The binder covers a patch of loops on an L,D-transpeptidase catalytic domain-containing protein from Acetobacteraceae. This surface mixes nonpolar side chains, charged side chains and exposed backbone, and the binder, a 71-residue miniprotein, meets it mainly with two helices. All structures and binding outcomes here are computer predictions, not measurements.

Target sequence: MHDSTISALCGSGIDRPKPTGKTIDMIHAILSPESGCTAQLHCADRIFTAVIGTSGVTLHKREGDHATPAGTLLLRKVFYRADRIKRPEIGAAGPGGHCLSLEPISPRDGWCDDVEHADYNRQITLPHPARHELLWRDDHLYDIVVVLGYNDDPIIPGRGSAIFLHLQSPDRRPTEGCIALTEADLRNVLARGLVSIDVQPAG

Starting binder: VTYDDLSPEDQERYARIYIAIYRRVKRRNGGRIPTHEQEILIEEIAAEYAKQGRSSDEDLAEIVAEYEARQ

Modelled complex:
């Protein structure tokens, strides 16, 4: 099997596990806000254009403030619309070559954004009584969507929820606080084995 | 006093206090979630009372009344 300088890819074809004891370098990106609602995502030797929340980047995020949180956001898991698009490639990273979890989205997949509920800022199964987003969207924004580790260890009420890395709209509108890339760019960073995004504060 | 200044034990109290005030504000807002300005005040009061070690049901009624007094 041809092997390049890119980390081993998860979920592609017939997999061969990496030898035990090898470490694959972890890819940590830096997100640098620009004027307006765009940002530069510096990932390895590439710079990608991202779109962020309509309120820009904040150090003090609150639920509903439409801002992208500053700080280090770990990639937790990946969802995709298996009914619409090919499975994204996920690069292996770190000790033992571990890969992010990758799951197809179903119409029953939701994300709780109800501050009062015990499931606040967690994945839920629908139907569910709490206020929530549907991950099964009519548009294409969540055709690939990555859960980012914002306000999830511990979950603090009111500090914000549902911060994802997902696809840009065709007209590249600002997000409600998520980070968005084109499909080509998101597939690229996932295939490289991106593990975290360090969101720099504005200014 | 902010959340990050609190001990882990006080952070648990903070969560209960925050939600108690949040529910009252949402009710007063006709079911809409608190505004940005309202959330700032909820945070301040929740941190103050959590640091005092207060979170009993009787405390929560007093704490909600304090929020309303500062409106």
């Amino acid at each position: 099997m041809h092997d390049s300088t890119i980390s081993a890819l998860c979920g592609s074809g017939i997999d061969r596990p990496k030898p035990t004891g090898k470490t694959i370098d972890m890819i940590h990106a830096i997100l640098s806000p620009e004027s307006g609602c765009t940002a530069q995502l510096h990932c390895a030797d590439r710079i990608f254009t991202a779109v962020i929340g309509t309120s820009g980047v904040t150090l003090h995020k609150r639920e509903g403030d439409h801002a992208t949180p500053a700080g280090t956001l770990l990639l937790r898991k990946v969802f995709y619309r298996a009914d619409r698009i090919k499975r994204p490639e996920i690069g292996a990273a770190g000790p033992g070559g571990h890969c992010l979890s990758l799951e197809p989205i179903s119409p029953r997949d939701g994300w709780c954004d109800d501050v009062e509920h015990a499931d606040y800022n967690r994945q839920i199964t629908l139907p569910h009584p709490a206020r929530h987003e549907l991950l099964w969207r009519d548009d294409h924004l969540y055709d690939i969507v990555v859960v980012l580790g914002y306000n999830d260890d511990p979950i603090i009420p009111g500090r914000g929820s549902a911060i994802f890395l997902h696809l840009q709209s065709p007209d590249r509108r600002p997000t409600e606080g998520c980070i968005a890339l084109t499909e080509a760019d998101l597939r690229n960073v996932l295939a490289r084995g991106l593990v975290s995004i360090d969101v720099q504060p504005a200014g | 006093v902010t959340y990050d200044d609190l001990s882990p034990e006080d952070q648990e109290r903070y969560a209960r206090i925050y939600i108690a005030i949040y529910r009252r504000v949402k009710r007063r807002n006709g079911g809409r979630i608190p505004t940005h300005e309202q959330e700032i005040l909820i945070e301040e009061i929740a941190a103050e009372y959590a640091k005092q070690g207060r979170s009993s049901d009787e405390d929560l009624a007093e704490i909600v009344a304090e929020y309303e007094a500062r409106q």

At the start, the binder's first helix lies against target Val115, Glu116, Pro157 and Gly158. Its second helix meets target Arg62, and its N-terminal loop reaches target Ile156 and Arg159. Each variant carries one or more swaps in the binder and is compared with the reference, the best design so far.

## Position 3

Q: Would Tyr3→Val make the binder better?

A: Probably, yes; predicted binding improves. Tyr3, in the N-terminal loop, rests against target Ile156 and Arg159, and the smaller valine keeps those contacts. Elsewhere, binder Asp4 gains a salt bridge to target Arg159, and binder Tyr14 settles against Ile156. Removing the bulky ring may let these neighbours approach. This variant becomes the reference.

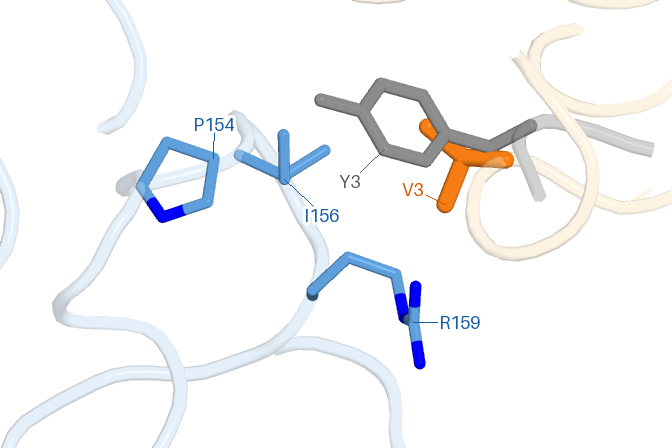
Tyr3→Val beside target Pro154, Ile156 and Arg159, with the old side chain gray, the new one orange and target residues blue. Each close-up shows one of several predicted models, with close polar atoms joined by dashes; the description keeps to bonds found in a majority of the models.

## Position 11

Q: Good or bad for binding: Gln11→Arg?

A: Bad, according to the prediction. Gln11, in the first helix, only grazes target Pro154 and Ile156, and arginine makes no lasting contact. A long, charged side chain has little to gain beside these nonpolar residues, though so small a change in contacts does not fully explain the drop. Gln11 stays.

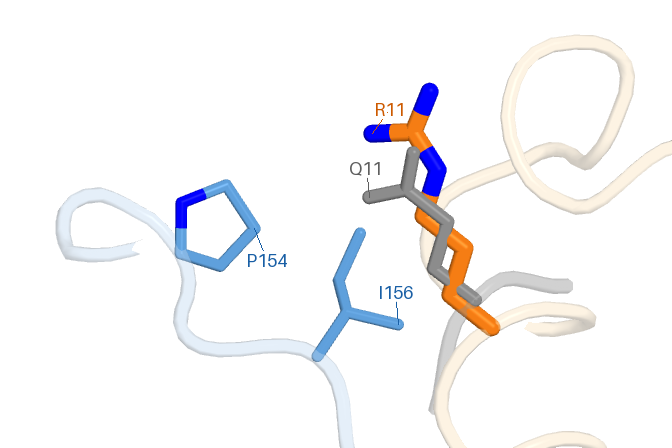
Gln11→Arg near target Pro154 and Ile156.

## Positions 15, 40 and 43

Q: Are Ala15→Arg, Ile40→Val and Glu43→Arg worth making together?

A: Probably not; binding is predicted to fall sharply. In the reference, Ala15 on the first helix sits against target Pro157. On the second helix, Ile40 and Glu43 touch target Arg62, with Glu43 forming a salt bridge.

The variant cannot be placed reliably on the target, so its contacts are unknown. Arg15 may crowd the proline, and Arg43 would replace an attraction between opposite charges with a repulsion. No single swap can be blamed, and none is kept.

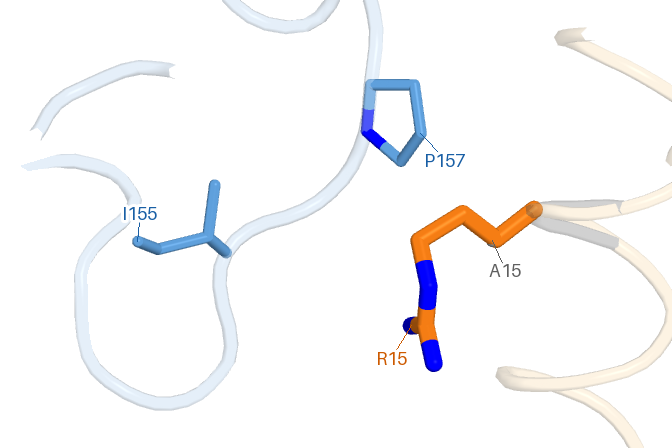
Ala15→Arg near target Ile155 and Pro157, with the variant laid onto the earlier design's pose.

## Position 33

Q: Is this binder improved by Ile33→Tyr?

A: It appears not; predicted binding worsens greatly. Ile33, in the loop between the first two helices, just brushes target Arg131. Tyrosine makes fuller contact with that arginine, but binder Glu43 loses its close packing with target Arg62. The larger ring may shift the second helix, although the contacts alone hardly account for so large a loss. Ile33 is retained.

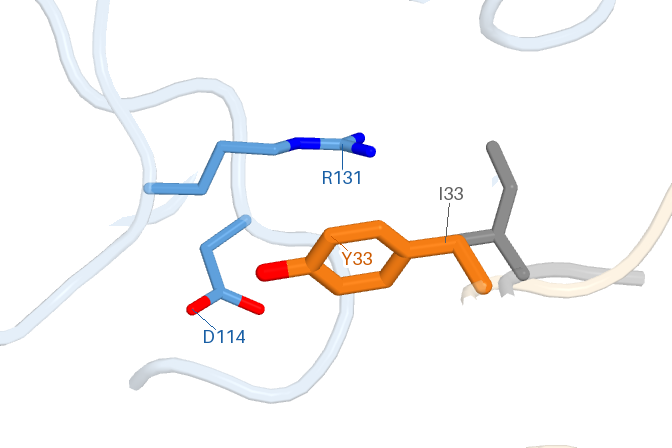
Ile33→Tyr near target Asp114 and Arg131.

## Position 18

Q: Does Tyr18→Lys make the binder bind the target better?

A: No, it is predicted to bind much worse. Tyr18 projects from the first helix and covers target Val115, Pro157 and Gly158. With lysine, no dependable bound arrangement emerges. A flat aromatic ring suits this largely nonpolar surface, whereas a thin, flexible chain probably covers it poorly and brings a charge that is costly to bury. The reference keeps Tyr18.

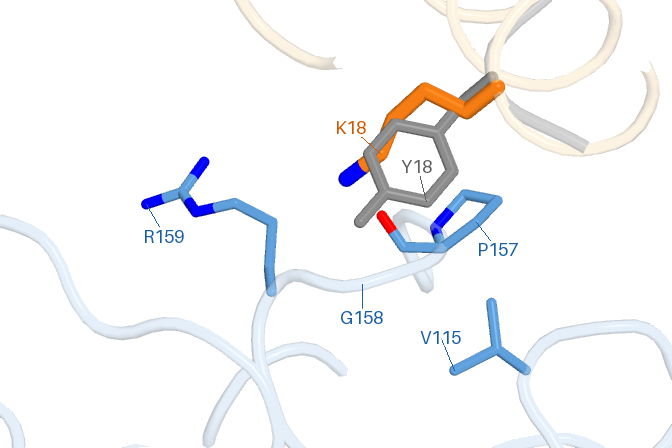
Tyr18→Lys, laid onto the earlier design's pose, with target Val115, Pro157, Gly158 and Arg159.

## Position 22

Q: How does Tyr22→Ile affect the binder's recognition of the target?

A: Recognition is expected to suffer badly. Tyr22, a helical turn beyond Tyr18, lies against target Val115 and Glu116. Isoleucine still touches Glu116 but no longer reaches Val115, and binder Arg23 loses a hydrogen bond to the Glu116 backbone. Being hydrophobic is apparently not enough here, and the ring's reach and shape seem to matter. The swap is dropped.

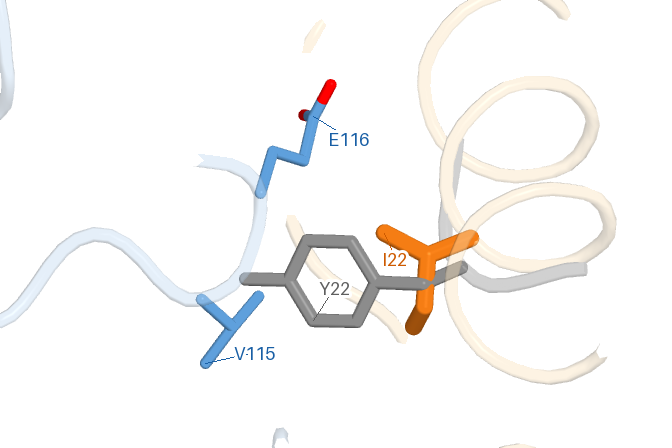
Tyr22→Ile beside target Val115 and Glu116.

## Position 18 again

Q: Would Tyr18→Arg make the binder better?

A: Probably not; it looks far worse in the prediction. The tyrosine's contacts with target Val115, Pro157 and Gly158 give way to an uncertain docking, as with lysine. Arginine has a flat tip, but that tip is charged and sits on a flexible chain, so it is probably a poor substitute for a ring on this surface. The reference stands.

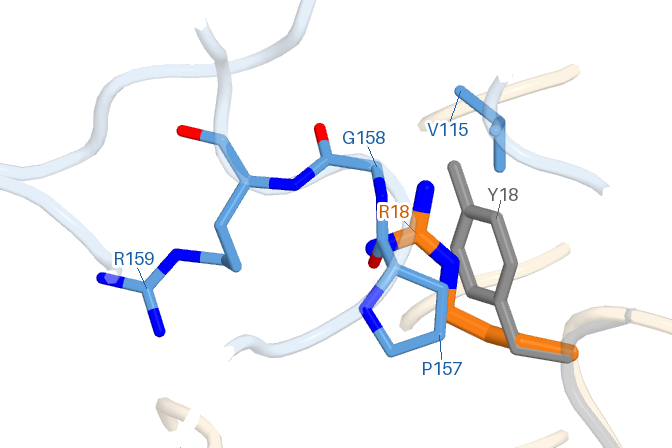
Tyr18→Arg, laid onto the earlier design's pose, with target Val115, Pro157, Gly158 and Arg159.

## Position 15

Q: Good or bad for binding: Ala15→Tyr?

A: Very bad, by prediction. Alanine's methyl group meets target Pro157 directly, and with tyrosine the complex has no trustworthy geometry. The likely reason is space: where a helix runs this close to the target, a large side chain can hold the two surfaces apart. Ala15 stays.

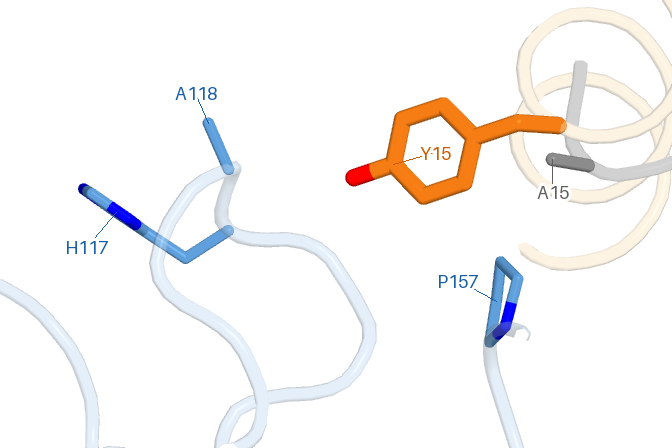
Ala15→Tyr near target His117, Ala118 and Pro157.

## Position 19

Q: Is Ile19→Arg worth making?

A: Probably, yes. A gain in binding is predicted. Ile19, in the first helix, touches only target Pro157. Arginine keeps that contact, adds one with Glu116, and forms hydrogen bonds to the backbone of target Val115 and His117. Its long stem can lie along the proline while its tip donates to backbone carbonyls, which plausibly explains the gain.

Meanwhile, binder Tyr14 moves from target Ile156 to Pro157, and binder Glu43 loses some packing with target Arg62. The variant with Val3 and Arg19 becomes the reference.

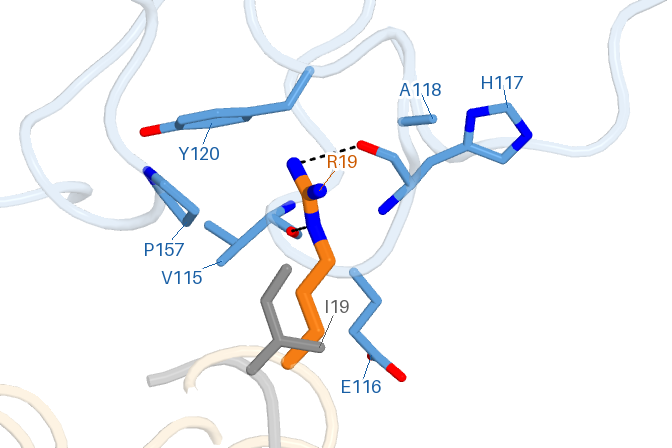
Ile19→Arg among target Val115, Glu116, His117, Ala118, Tyr120 and Pro157.

## Positions 3, 18 and 55

Q: Is this binder improved by Val3→Tyr, Tyr18→Glu and Ser55→Asp?

A: It appears not; computed binding worsens greatly. In the reference, Val3 touches target Ile156, Tyr18 covers target Val115 and Pro157, and Ser55 lies in a loop without lasting target contact. The variant finds no convincing position on the target. Glu18 is a natural suspect, given the other charged replacements there, but the variant also undoes the favorable Val3 swap, and the effects cannot be separated. All three swaps are discarded.

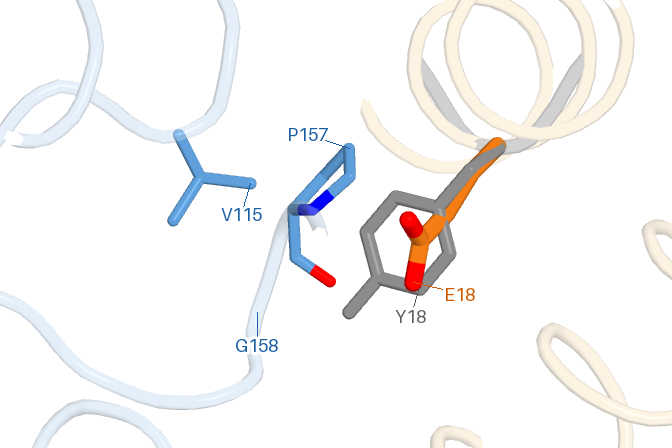
Tyr18→Glu, laid onto the earlier design's pose, with target Val115, Pro157 and Gly158.

## Positions 11, 18 and 22

Q: Do Gln11→Ser, Tyr18→Leu and Tyr22→Val make the binder bind the target better?

A: No, it is predicted to bind much worse. Gln11 only skims target Pro154, but the tyrosines together cover target Val115, Glu116 and Pro157. The variant's placement is too uncertain to read contacts from. Leucine and valine are nonpolar, yet probably too small to fill the space the rings leave, though no swap is tested alone here. The reference is unchanged.

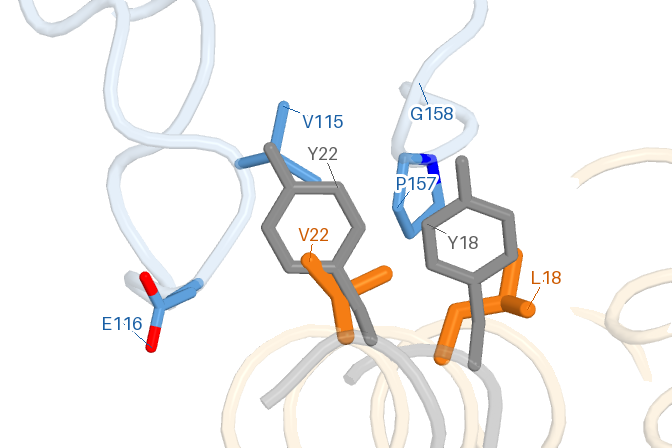
Tyr18→Leu and Tyr22→Val, laid onto the earlier design's pose, with target Val115, Glu116, Pro157 and Gly158.

## Position 15 again

Q: What does Ala15→Glu do to recognition of the target?

A: Predicted recognition suffers severely. The snug contact between alanine and target Pro157 is replaced by an unresolved binding mode. Glutamate adds charge beside a nonpolar ring, but neutral tyrosine also fares badly here, so excess size is the simplest shared explanation. Alanine is kept.

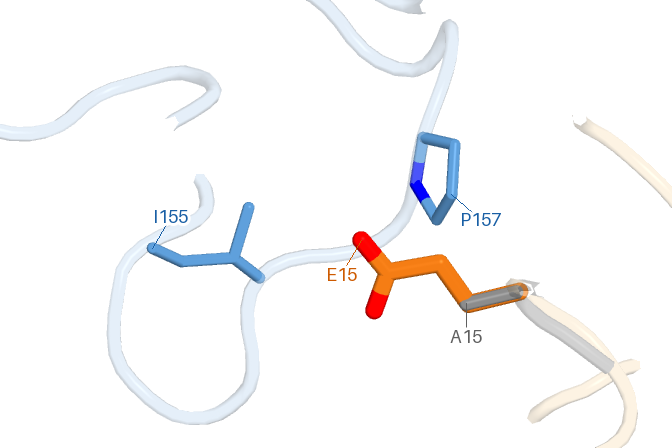
Ala15→Glu, laid onto the earlier design's pose, near target Ile155 and Pro157.

## Positions 11, 22 and 23

Q: Would Gln11→Asn, Tyr22→Ile and Arg23→Gln make the binder better?

A: Probably not; modelled binding looks far worse. In the reference, Gln11 is marginal at target Pro154, and Tyr22 touches target Val115 and Glu116. Arg23, also on the first helix, lies along Glu116, forming a salt bridge to its side chain and a hydrogen bond to its backbone.

The variant yields no reliable complex. Neutral glutamine cannot form that salt bridge, but Tyr22→Ile is already very damaging alone, so little can be concluded about the other swaps. None is carried forward.

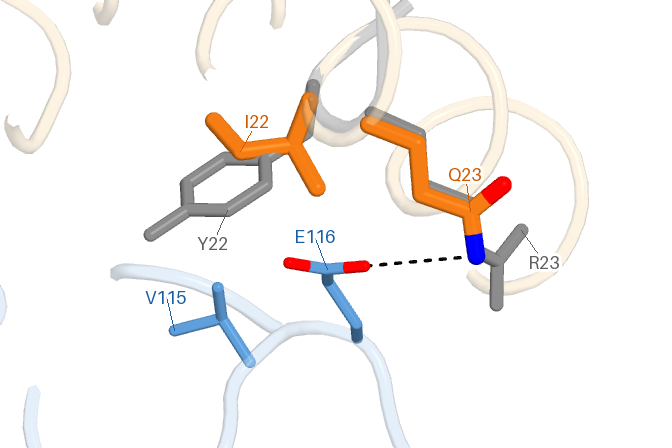
Tyr22→Ile and Arg23→Gln near target Val115 and Glu116.

## Position 23

Q: Good or bad for binding: Arg23→Lys?

A: Neither; predicted binding stays about the same. Lysine still lies against target Glu116 but loses arginine's salt bridge and backbone hydrogen bond. Elsewhere, binder Glu39 gains a salt bridge to target Arg62. That may compensate, or Arg23's polar bonds may simply contribute little. The reference keeps Arg23.

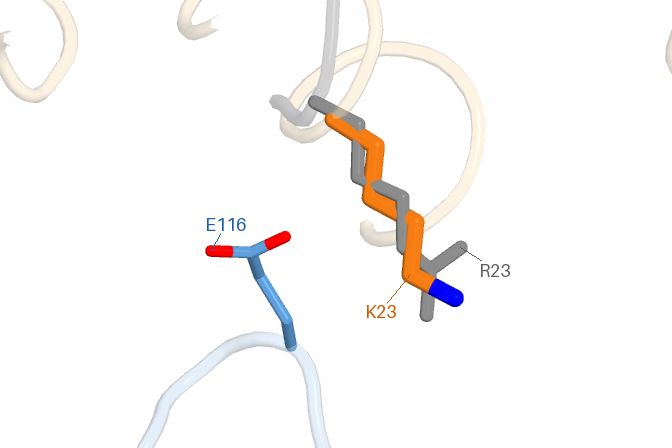
Arg23→Lys beside target Glu116.

## Positions 23, 39 and 40

Q: Are Arg23→Lys, Glu39→Tyr and Ile40→Ala worth making together?

A: Probably, yes. A large gain in binding is predicted. Lys23 again keeps contact with target Glu116 without arginine's polar bonds. On the second helix, Glu39 only grazes target Arg62, whereas Tyr39 lies against it and hydrogen bonds to the backbone of target Glu63. Position 40 touches Arg62 lightly as either isoleucine or alanine. Binder Ile33 also gains contact with target Gly64, while binder Tyr14 leaves target Pro157.

Tyrosine suits this spot because its ring can rest along an arginine while its hydroxyl reaches the backbone, and the smaller Ala40 may give it room. Since Lys23 alone changes little, the gain probably comes from the second helix, but the shares of Tyr39 and Ala40 are unknown. All three swaps are kept.

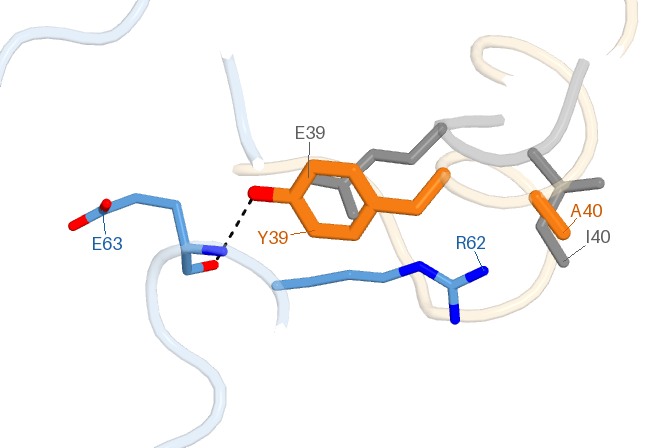
Glu39→Tyr and Ile40→Ala beside target Arg62 and Glu63.

## The resulting design

This last variant is the best overall. It carries Tyr3→Val, Ile19→Arg, Arg23→Lys, Glu39→Tyr and Ile40→Ala, and is predicted to bind far better than the starting design, with a confidently modelled interface.

Final binder: VTVDDLSPEDQERYARIYRAIYKRVKRRNGGRIPTHEQYALIEEIAAEYAKQGRSSDEDLAEIVAEYEARQ

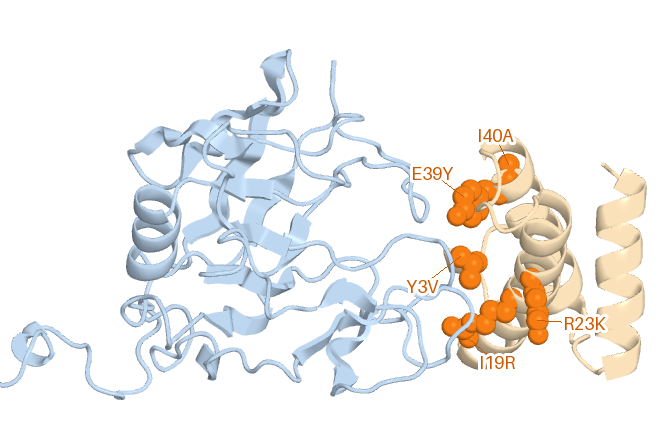
The whole final complex, with the target pale blue, the binder pale orange and the side chains that differ from the start shown as orange spheres.

## What this target wants

The predictions favor a first helix fitted closely over target Val115 and Pro157, with a small alanine at binder position 15 and tyrosine rings at 18 and 22. They favor arginine at 19, where it reaches the backbone of target Val115 and His117. Position 23 accepts lysine or arginine beside target Glu116, with which binder Lys26 forms a salt bridge.

At one edge, valine is preferred to tyrosine at binder position 3. Val3 and Tyr14 meet target Ile156, and binder Asp4 pairs with target Arg159. At the other edge, the favored combination is Tyr39 with Ala40, alongside binder His36 hydrogen bonding to target Arg62 and binder Glu43 forming a salt bridge with it.

The predictions argue against larger side chains at binder position 15, charged ones at 18, a smaller aliphatic one at 22, arginine at 11 and tyrosine at 33. Added bulk or charge appears to pay where it finds a matching partner without disturbing the close fit of the first helix.